Target, thymidylate kinase: MGKLIIIEGTDGSGKQTQTQKLYNRLVNNGINVKKISFPNYNSDASVLVKMYLSGKFGSKPTDVNAYTASTFYGIDRYASYKLEWEIEYLSDYVIISDRYTGSNMIHHGSKIDDEIEKEKYLNWLEDLEFNKFELPRPDLTIFLNVPIEYTFNLMKNRDNKFTGDSKKDIHERDEEYLKKSYYNALNIAREKNWKIINCVVDNNMLSIDDIHELIYDEVKELL

Starting minibinder: MKKKKDSNFKGVYLYREAVSVVRLELIRPDDSVETYHFPDIDEAYRFVKVEYGEEVVKKIRLKS

A model of the two together, with the target as the first chain:
Amino acid sequence: MGKLIIIEGTDGSGKQTQTQKLYNRLVNNGINVKKISFPNYNSDASVLVKMYLSGKFGSKPTDVNAYTASTFYGIDRYASYKLEWEIEYLSDYVIISDRYTGSNMIHHGSKIDDEIEKEKYLNWLEDLEFNKFELPRPDLTIFLNVPIEYTFNLMKNRDNKFTGDSKKDIHERDEEYLKKSYYNALNIAREKNWKIINCVVDNNMLSIDDIHELIYDEVKELL
Amino acid sequence: MKKKKDSNFKGVYLYREAVSVVRLELIRPDDSVETYHFPDIDEAYRFVKVEYGEEVVKKIRLKS
Repeated sequence: MGKLIIIEGTDGSGKQTQTQKLYNRLVNNGINVKKISFPNYNSDASVLVKMYLSGKFGSKPTDVNAYTASTFYGIDRYASYKLEWEIEYLSDYVIISDRYTGSNMIHHGSKIDDEIEKEKYLNWLEDLEFNKFELPRPDLTIFLNVPIEYTFNLMKNRDNKFTGDSKKDIHERDEEYLKKSYYNALNIAREKNWKIINCVVDNNMLSIDDIHELIYDEVKELL
Repeated sequence: MKKKKDSNFKGVYLYREAVSVVRLELIRPDDSVETYHFPDIDEAYRFVKVEYGEEVVKKIRLKS
């Protein structure tokens, strides 16, 4: 069996860039590597994901419950595995994925206020994908952490040309919701024992190369 | 390789709306609008890149 390495992270953490850099490094080291990403928009199996994203099932994302939305993404992942990377995985390849099942935990689990119901959803999702669909479990999930405070500072600097109390009120509500989502993601990363990489040190984003080296330090322990 | 969709847009805008909700608007020359909602900005960028290509990614403007 190969190794499955997942890159998750907060918005602005550079998941796609870091996934590509890790891929390039492992290829240069002579390792058999395949890079994947989810949703797999080039696949016909992503059609329900795209319909969901475009509002076909309701104009707001919350019009579709966490369980239903998660099945669209799980089907996309199942089809990707069977059609695109199962052979490589069974042939001892290292598979590097930009997002996986954990993205649904982060984004849909955060919308469930009741902790008992959230835990039921998380357990159901893992059972569906890893036991019923028989998708490979990750050997390592890396969570690229950009603290929400850094994100707020970026947004405030970009919004200086938009004025008015009503716009200010909207930003305050968005900040509250973004904060809730961020802390839920961080809690899930801790509970699932994902490797958390802090991307901001002393209020400055680490360089792409610095973040890459932190990622590689975790990955080399599996190889 | 799958061919890209018609990428002729006069405006491409991203808006932050709510917890894990980013709205993408792709505006065509005839003023028709394609609208999508994503969990984060990074995923919206990746969608545009895959579906419409790098030239459309360059048109993206992040709005408040």

All structures and binding effects described here, however plausible, come from computation and were not measured.

## Round 1: E51->D

The first change shortened binder E51, a helix residue that formed a salt bridge with target K50. E51->D was predicted to impair binding, so the starting design remained the reference. Aspartate kept the salt bridge, while binder K5 came near the like-charged K50. The shorter side chain may have drawn that lysine into less favorable surroundings.

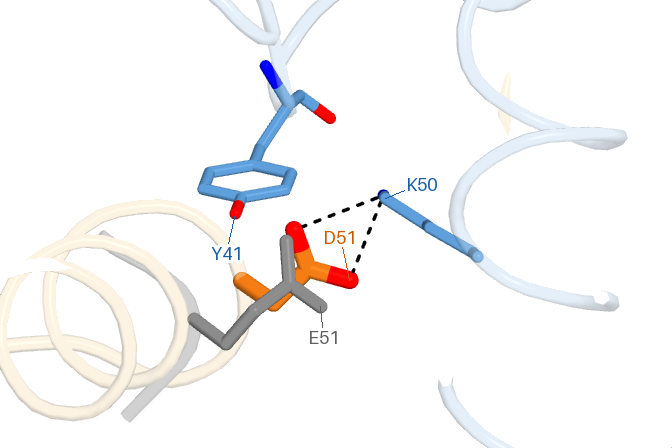
E51->D beside target Y41 and K50, with the old side chain in gray, the new one in orange and target residues in blue. Dashes in these pictures mark polar contacts in a single prediction; the description keeps to bonds found in a majority of the models.

## Round 2: S20->P

Binder S20, in a loop, was hydrogen-bonded to target S181. With proline in its place, the design ranked far lower and was set aside. P20 lay against target P61, and binder D40 lost its hydrogen bond to target H107. Proline has no hydroxyl and restricts the backbone, either of which could have disturbed how this loop sat.

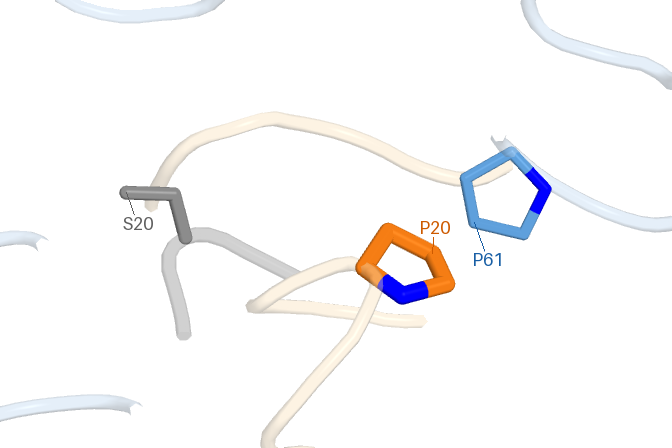
S20->P with target P61, the old binder overlaid on the new pose.

## Round 3: L62->A

Near the binder's C-terminus, loop residue L62 rested against target R158. Trimming it to alanine was predicted to be neutral, and the reference kept leucine. A62 made no consistent target contact, and the bond between binder S20 and target S181 also disappeared, suggesting that neither interaction contributed much.

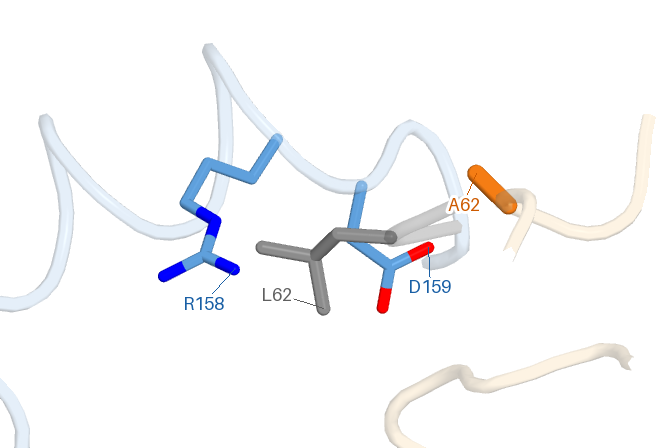
L62->A near target R158 and D159.

## Round 4: D42->Q

Binder D42, early in the helix, formed a salt bridge with target K15 and hydrogen bonds with the D11–G12 loop, despite lying near the negative charge of D11. D42->Q was expected to hurt and was dropped. The binder adopted a different pose, with Q42 touching and hydrogen-bonding to target Y52. A neutral amide cannot form a salt bridge, so the change probably removed an anchor for the original pose.

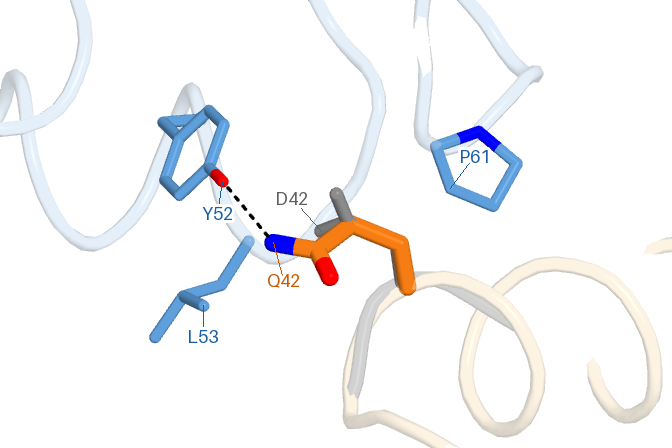
D42->Q with target Y52, L53 and P61, the old binder overlaid on the new pose.

## Round 5: I41->Y

Binder I41, also in the helix, leaned on target D11 and hydrogen-bonded to it through the backbone. The tyrosine variant was predicted to improve binding and became the reference. Binder Y41 kept the same interactions. Elsewhere, binder R16 gained contact with target Y177 and L178, and the backbone of binder E17 bonded to Y177, while the S20 bond to target S181 was lost. The larger ring may have helped indirectly, by settling the neighboring strand against that target helix.

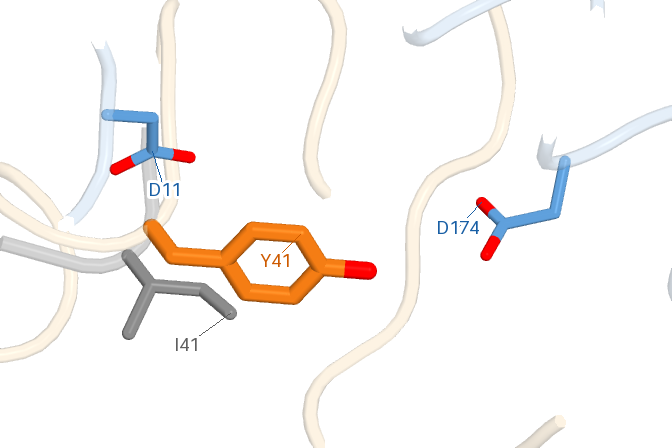
I41->Y beside target D11 and D174.

## Round 6: A18->G

Binder A18, on the first strand, only grazed target Y177. Removing its methyl group was predicted to be advantageous, and A18->G joined I41->Y in the reference. G18 remained just as marginal a contact, but binder S20 now met target H107, and the E17 bond to target Y177 was gone. Glycine's backbone freedom may have let the following loop fit better, though the contacts at position 18 did not explain the gain.

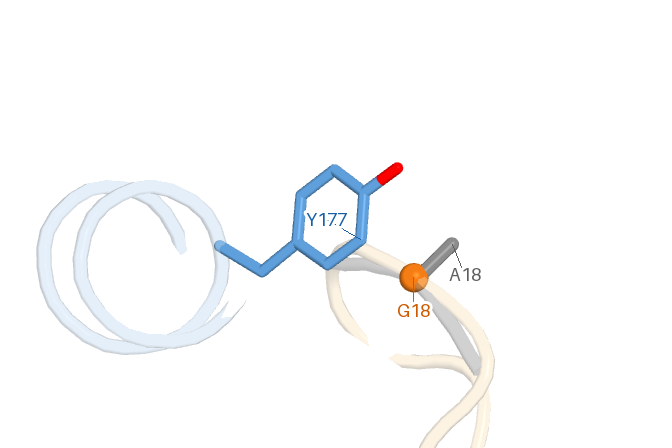
A18->G next to target Y177.

## Round 7: K2->H

Binder K2, in the N-terminal loop, hydrogen-bonded to the backbone of target Y41 and sat near the like-charged K50. K2->H ranked about level with the reference and was not kept. Histidine merely brushed target N42. Losing a hydrogen bond may have been offset by relieving repulsion, or the tail may simply have mattered little.

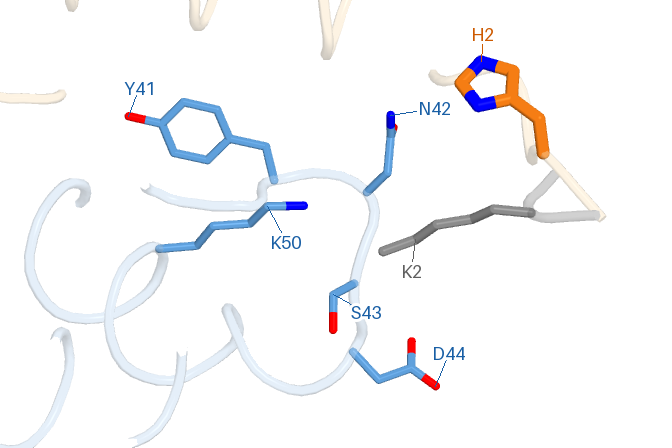
K2->H near target Y41, N42, S43, D44 and K50.

## Round 8: D42->H

In the current reference, binder D42 still engaged target D11, G12 and K15. Histidine here was predicted to be deleterious, and aspartate stayed. The pose changed again, with H42 bonding to the backbone of target Y52 and G58 and lying along S59, K60 and P61. Both glutamine and histidine are larger than aspartate and lack its charge, which suggested that the site beside K15 suited a small acidic group.

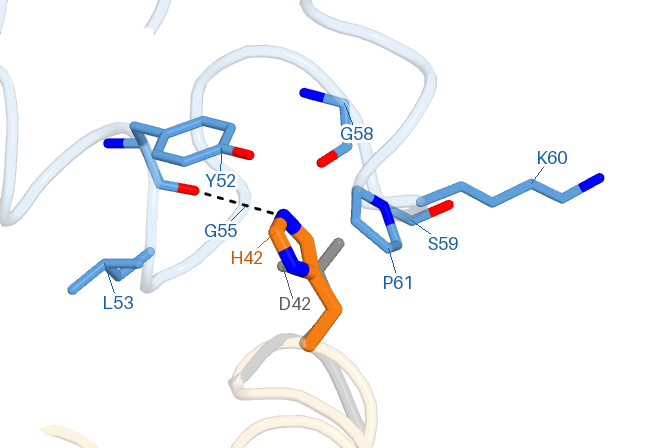
D42->H with target Y52, L53 and the G58–P61 stretch, the old binder overlaid on the new pose.

## Round 9: T35->E

On the third strand, binder T35 made only glancing contact with target L53 and S54. Glutamate was predicted to be tolerated, without displacing the reference. E35 was equally peripheral, so its added charge apparently found nothing to attract or repel.

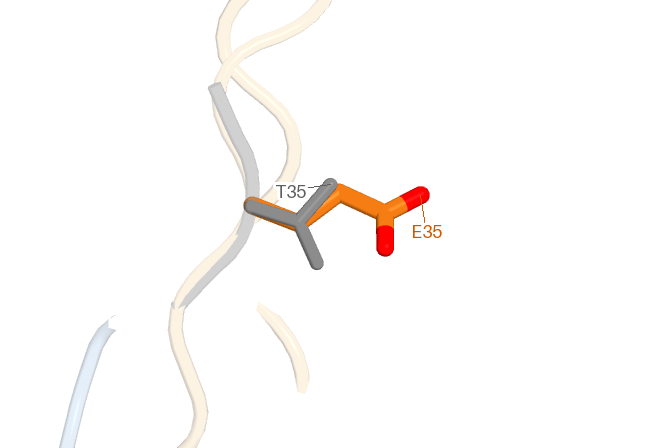
T35->E, with no target residue close enough to be drawn.

## Round 10: P39->W

Binder P39, in the loop between the third strand and the helix, touched target H107. P39->W was predicted to be beneficial and was carried forward with I41->Y and A18->G. The tryptophan nestled among target Y73, R99, S103, N104, H107 and H108, and hydrogen-bonded to H108. It probably filled a pocket that proline had left largely empty. An indole suits such a mixed aromatic and polar lining because it offers both a broad flat surface and a hydrogen-bond donor.

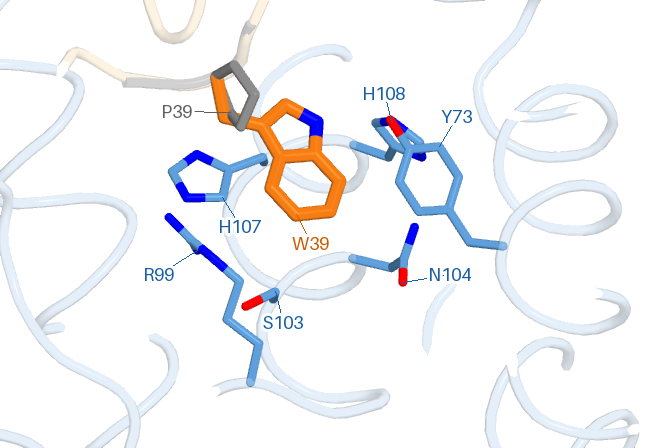
P39->W among target Y73, R99, S103, N104, H107 and H108.

## Round 11: V19->P

Binder loop residue V19 lay against target Y177, K180 and S181. Swapping it for proline left predicted binding about the same, and valine was retained. P19 covered the same surface and added a backbone hydrogen bond to S181, and binder E17 regained its bond to Y177. However, binder R23 lost its bond to target S59, and binder H37 lost some of its hold on target Y52 and L53. Gains and losses may have canceled.

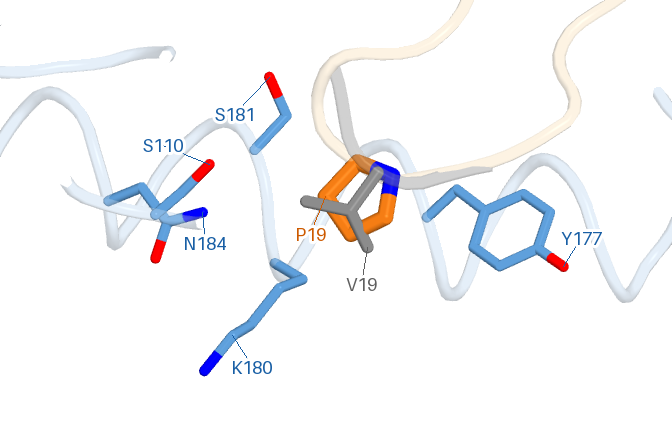
V19->P beside target S110, Y177, K180, S181 and N184.

## Round 12: R46->K

From the binder helix, R46 hydrogen-bonded to the backbone of target F38 and P39 and lay against target Y41. R46->K was expected neither to help nor to hurt, so the reference stood. Lysine kept the F38 and Y41 interactions and bonded to target S37 in place of P39, though it approached the like-charged R99. Either long, basic side chain seemed able to serve here.

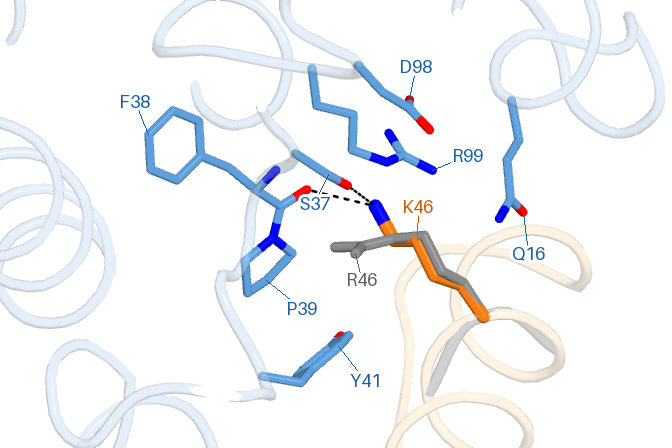
R46->K with surrounding target residues including S37, F38, P39, Y41 and R99.

## Round 13: K2->H

K2->H was tried again, now in the reference containing W39, where binder K2 only skimmed target N42. It ranked neither higher nor lower to any clear degree and was left out. This time H2 rested on N42 and hydrogen-bonded to target D44. Contacts that varied between models without moving the outcome suggested a mobile tail of little importance.

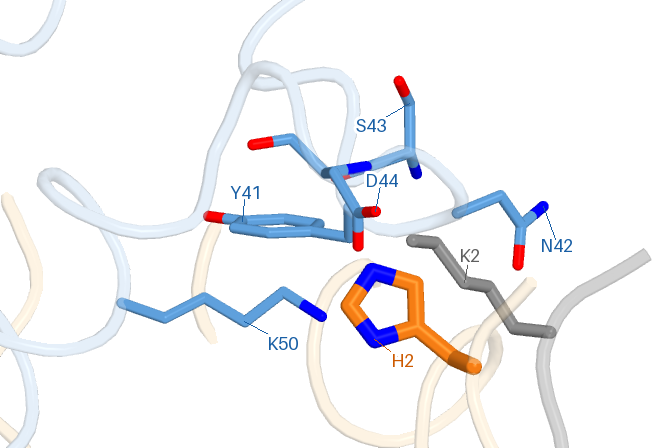
K2->H in the W39 background, near target Y41, N42, S43, D44 and K50.

## Round 14: Y45->R

Binder Y45, in the helix, had no persistent contact with the target. Arginine there was predicted to be neutral and was not adopted. R45 came near the like-charged target R158, and binder R23 and H37 lost the same contacts as in round 11. These drawbacks were apparently too small to matter.

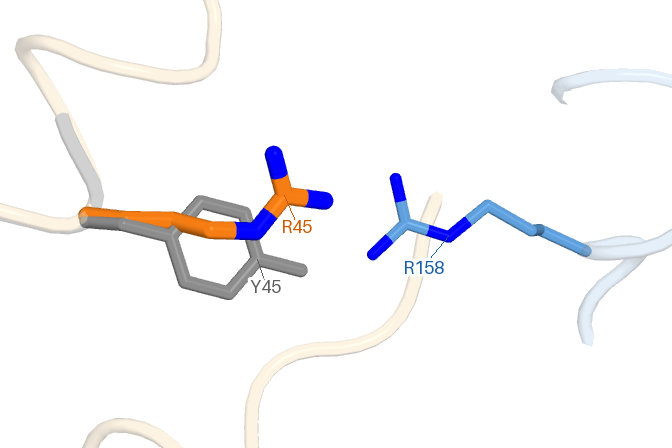
Y45->R near target R158.

## Round 15: D31->G

Binder D31, on the third strand, made no lasting target contact. D31->G was predicted to be tolerated, and the reference was unchanged. Glycine also stayed clear of the target, consistent with a position outside the interface.

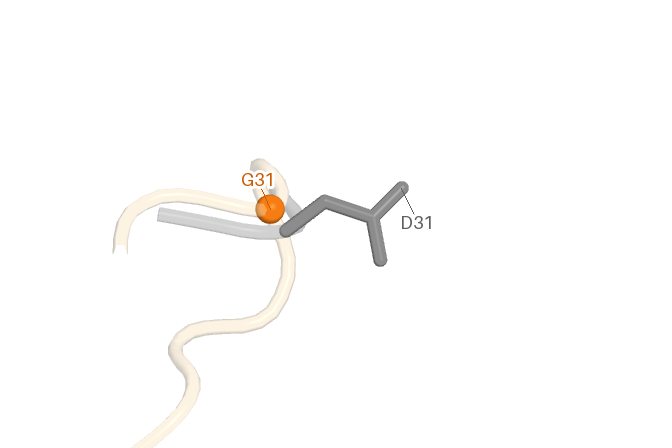
D31->G, with no target residue near enough to be shown.

## Round 16: S20->A

By this round, binder S20 touched and hydrogen-bonded to target H107. S20->A was predicted to be damaging and was discarded. A20 lay against target Y177 instead, binder R16 lost contact with Y177, and binder V19 came away from target K180 and S181. Alanine and proline both lack serine's hydroxyl, and both fared worse, so that group may have helped position the loop even though its partner varied.

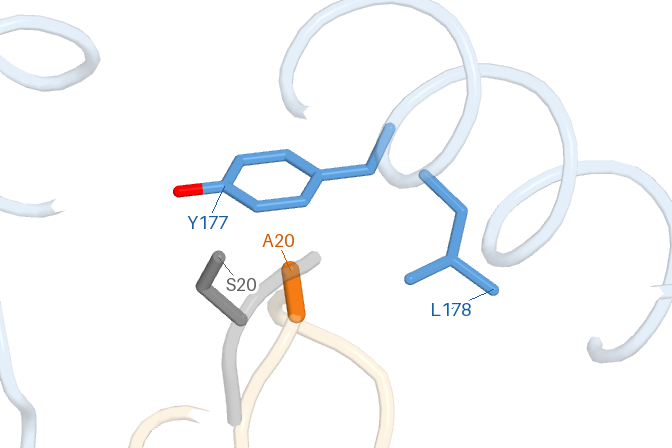
S20->A with target Y177 and L178, the old binder overlaid on the new pose.

## The resulting design

The best design overall was the reference set in round 10: MKKKKDSNFKGVYLYREGVSVVRLELIRPDDSVETYHFWDYDEAYRFVKVEYGEEVVKKIRLKS

It carried A18->G, P39->W and I41->Y, ranked far higher than the starting design, and had a confidently predicted interface.

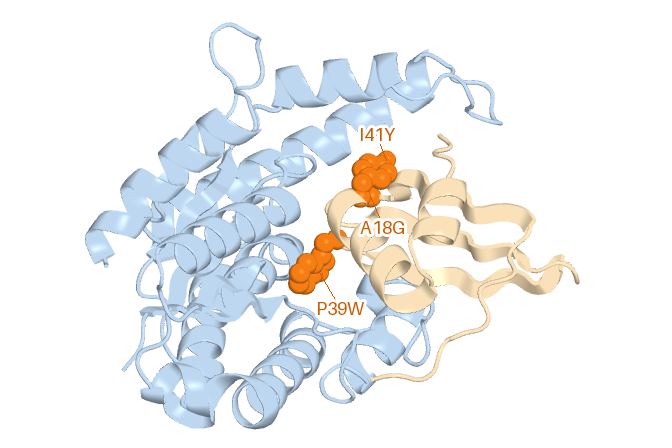
The whole final complex, with the target in pale blue, the binder in pale orange and side chains that differ from the start as orange spheres.

## What the target favors

The predictions favor an interface centered on binder positions 39–43. Position 39 suits a large aromatic donor, tryptophan, reaching the target pocket around Y73, H107 and H108. Position 41 prefers tyrosine to isoleucine, lying against target D11 and, in the final model, M155. Position 42 calls for aspartate beside target K15 and the D11–G12 loop. Binder D40 and E43 pair with target R99, and Y36–F38 line target L53, though these positions were not varied.

Around this core, the models favor glycine at binder position 18, serine at 20, and glutamate at 51 facing target K50. They accept valine or proline at 19 and arginine or lysine at 46, while positions 2, 31, 35, 45 and 62 were indifferent to the changes tried. The changes predicted to be worth avoiding are shortening E51, replacing D42 with a larger uncharged residue, and removing the S20 hydroxyl, above all by introducing proline.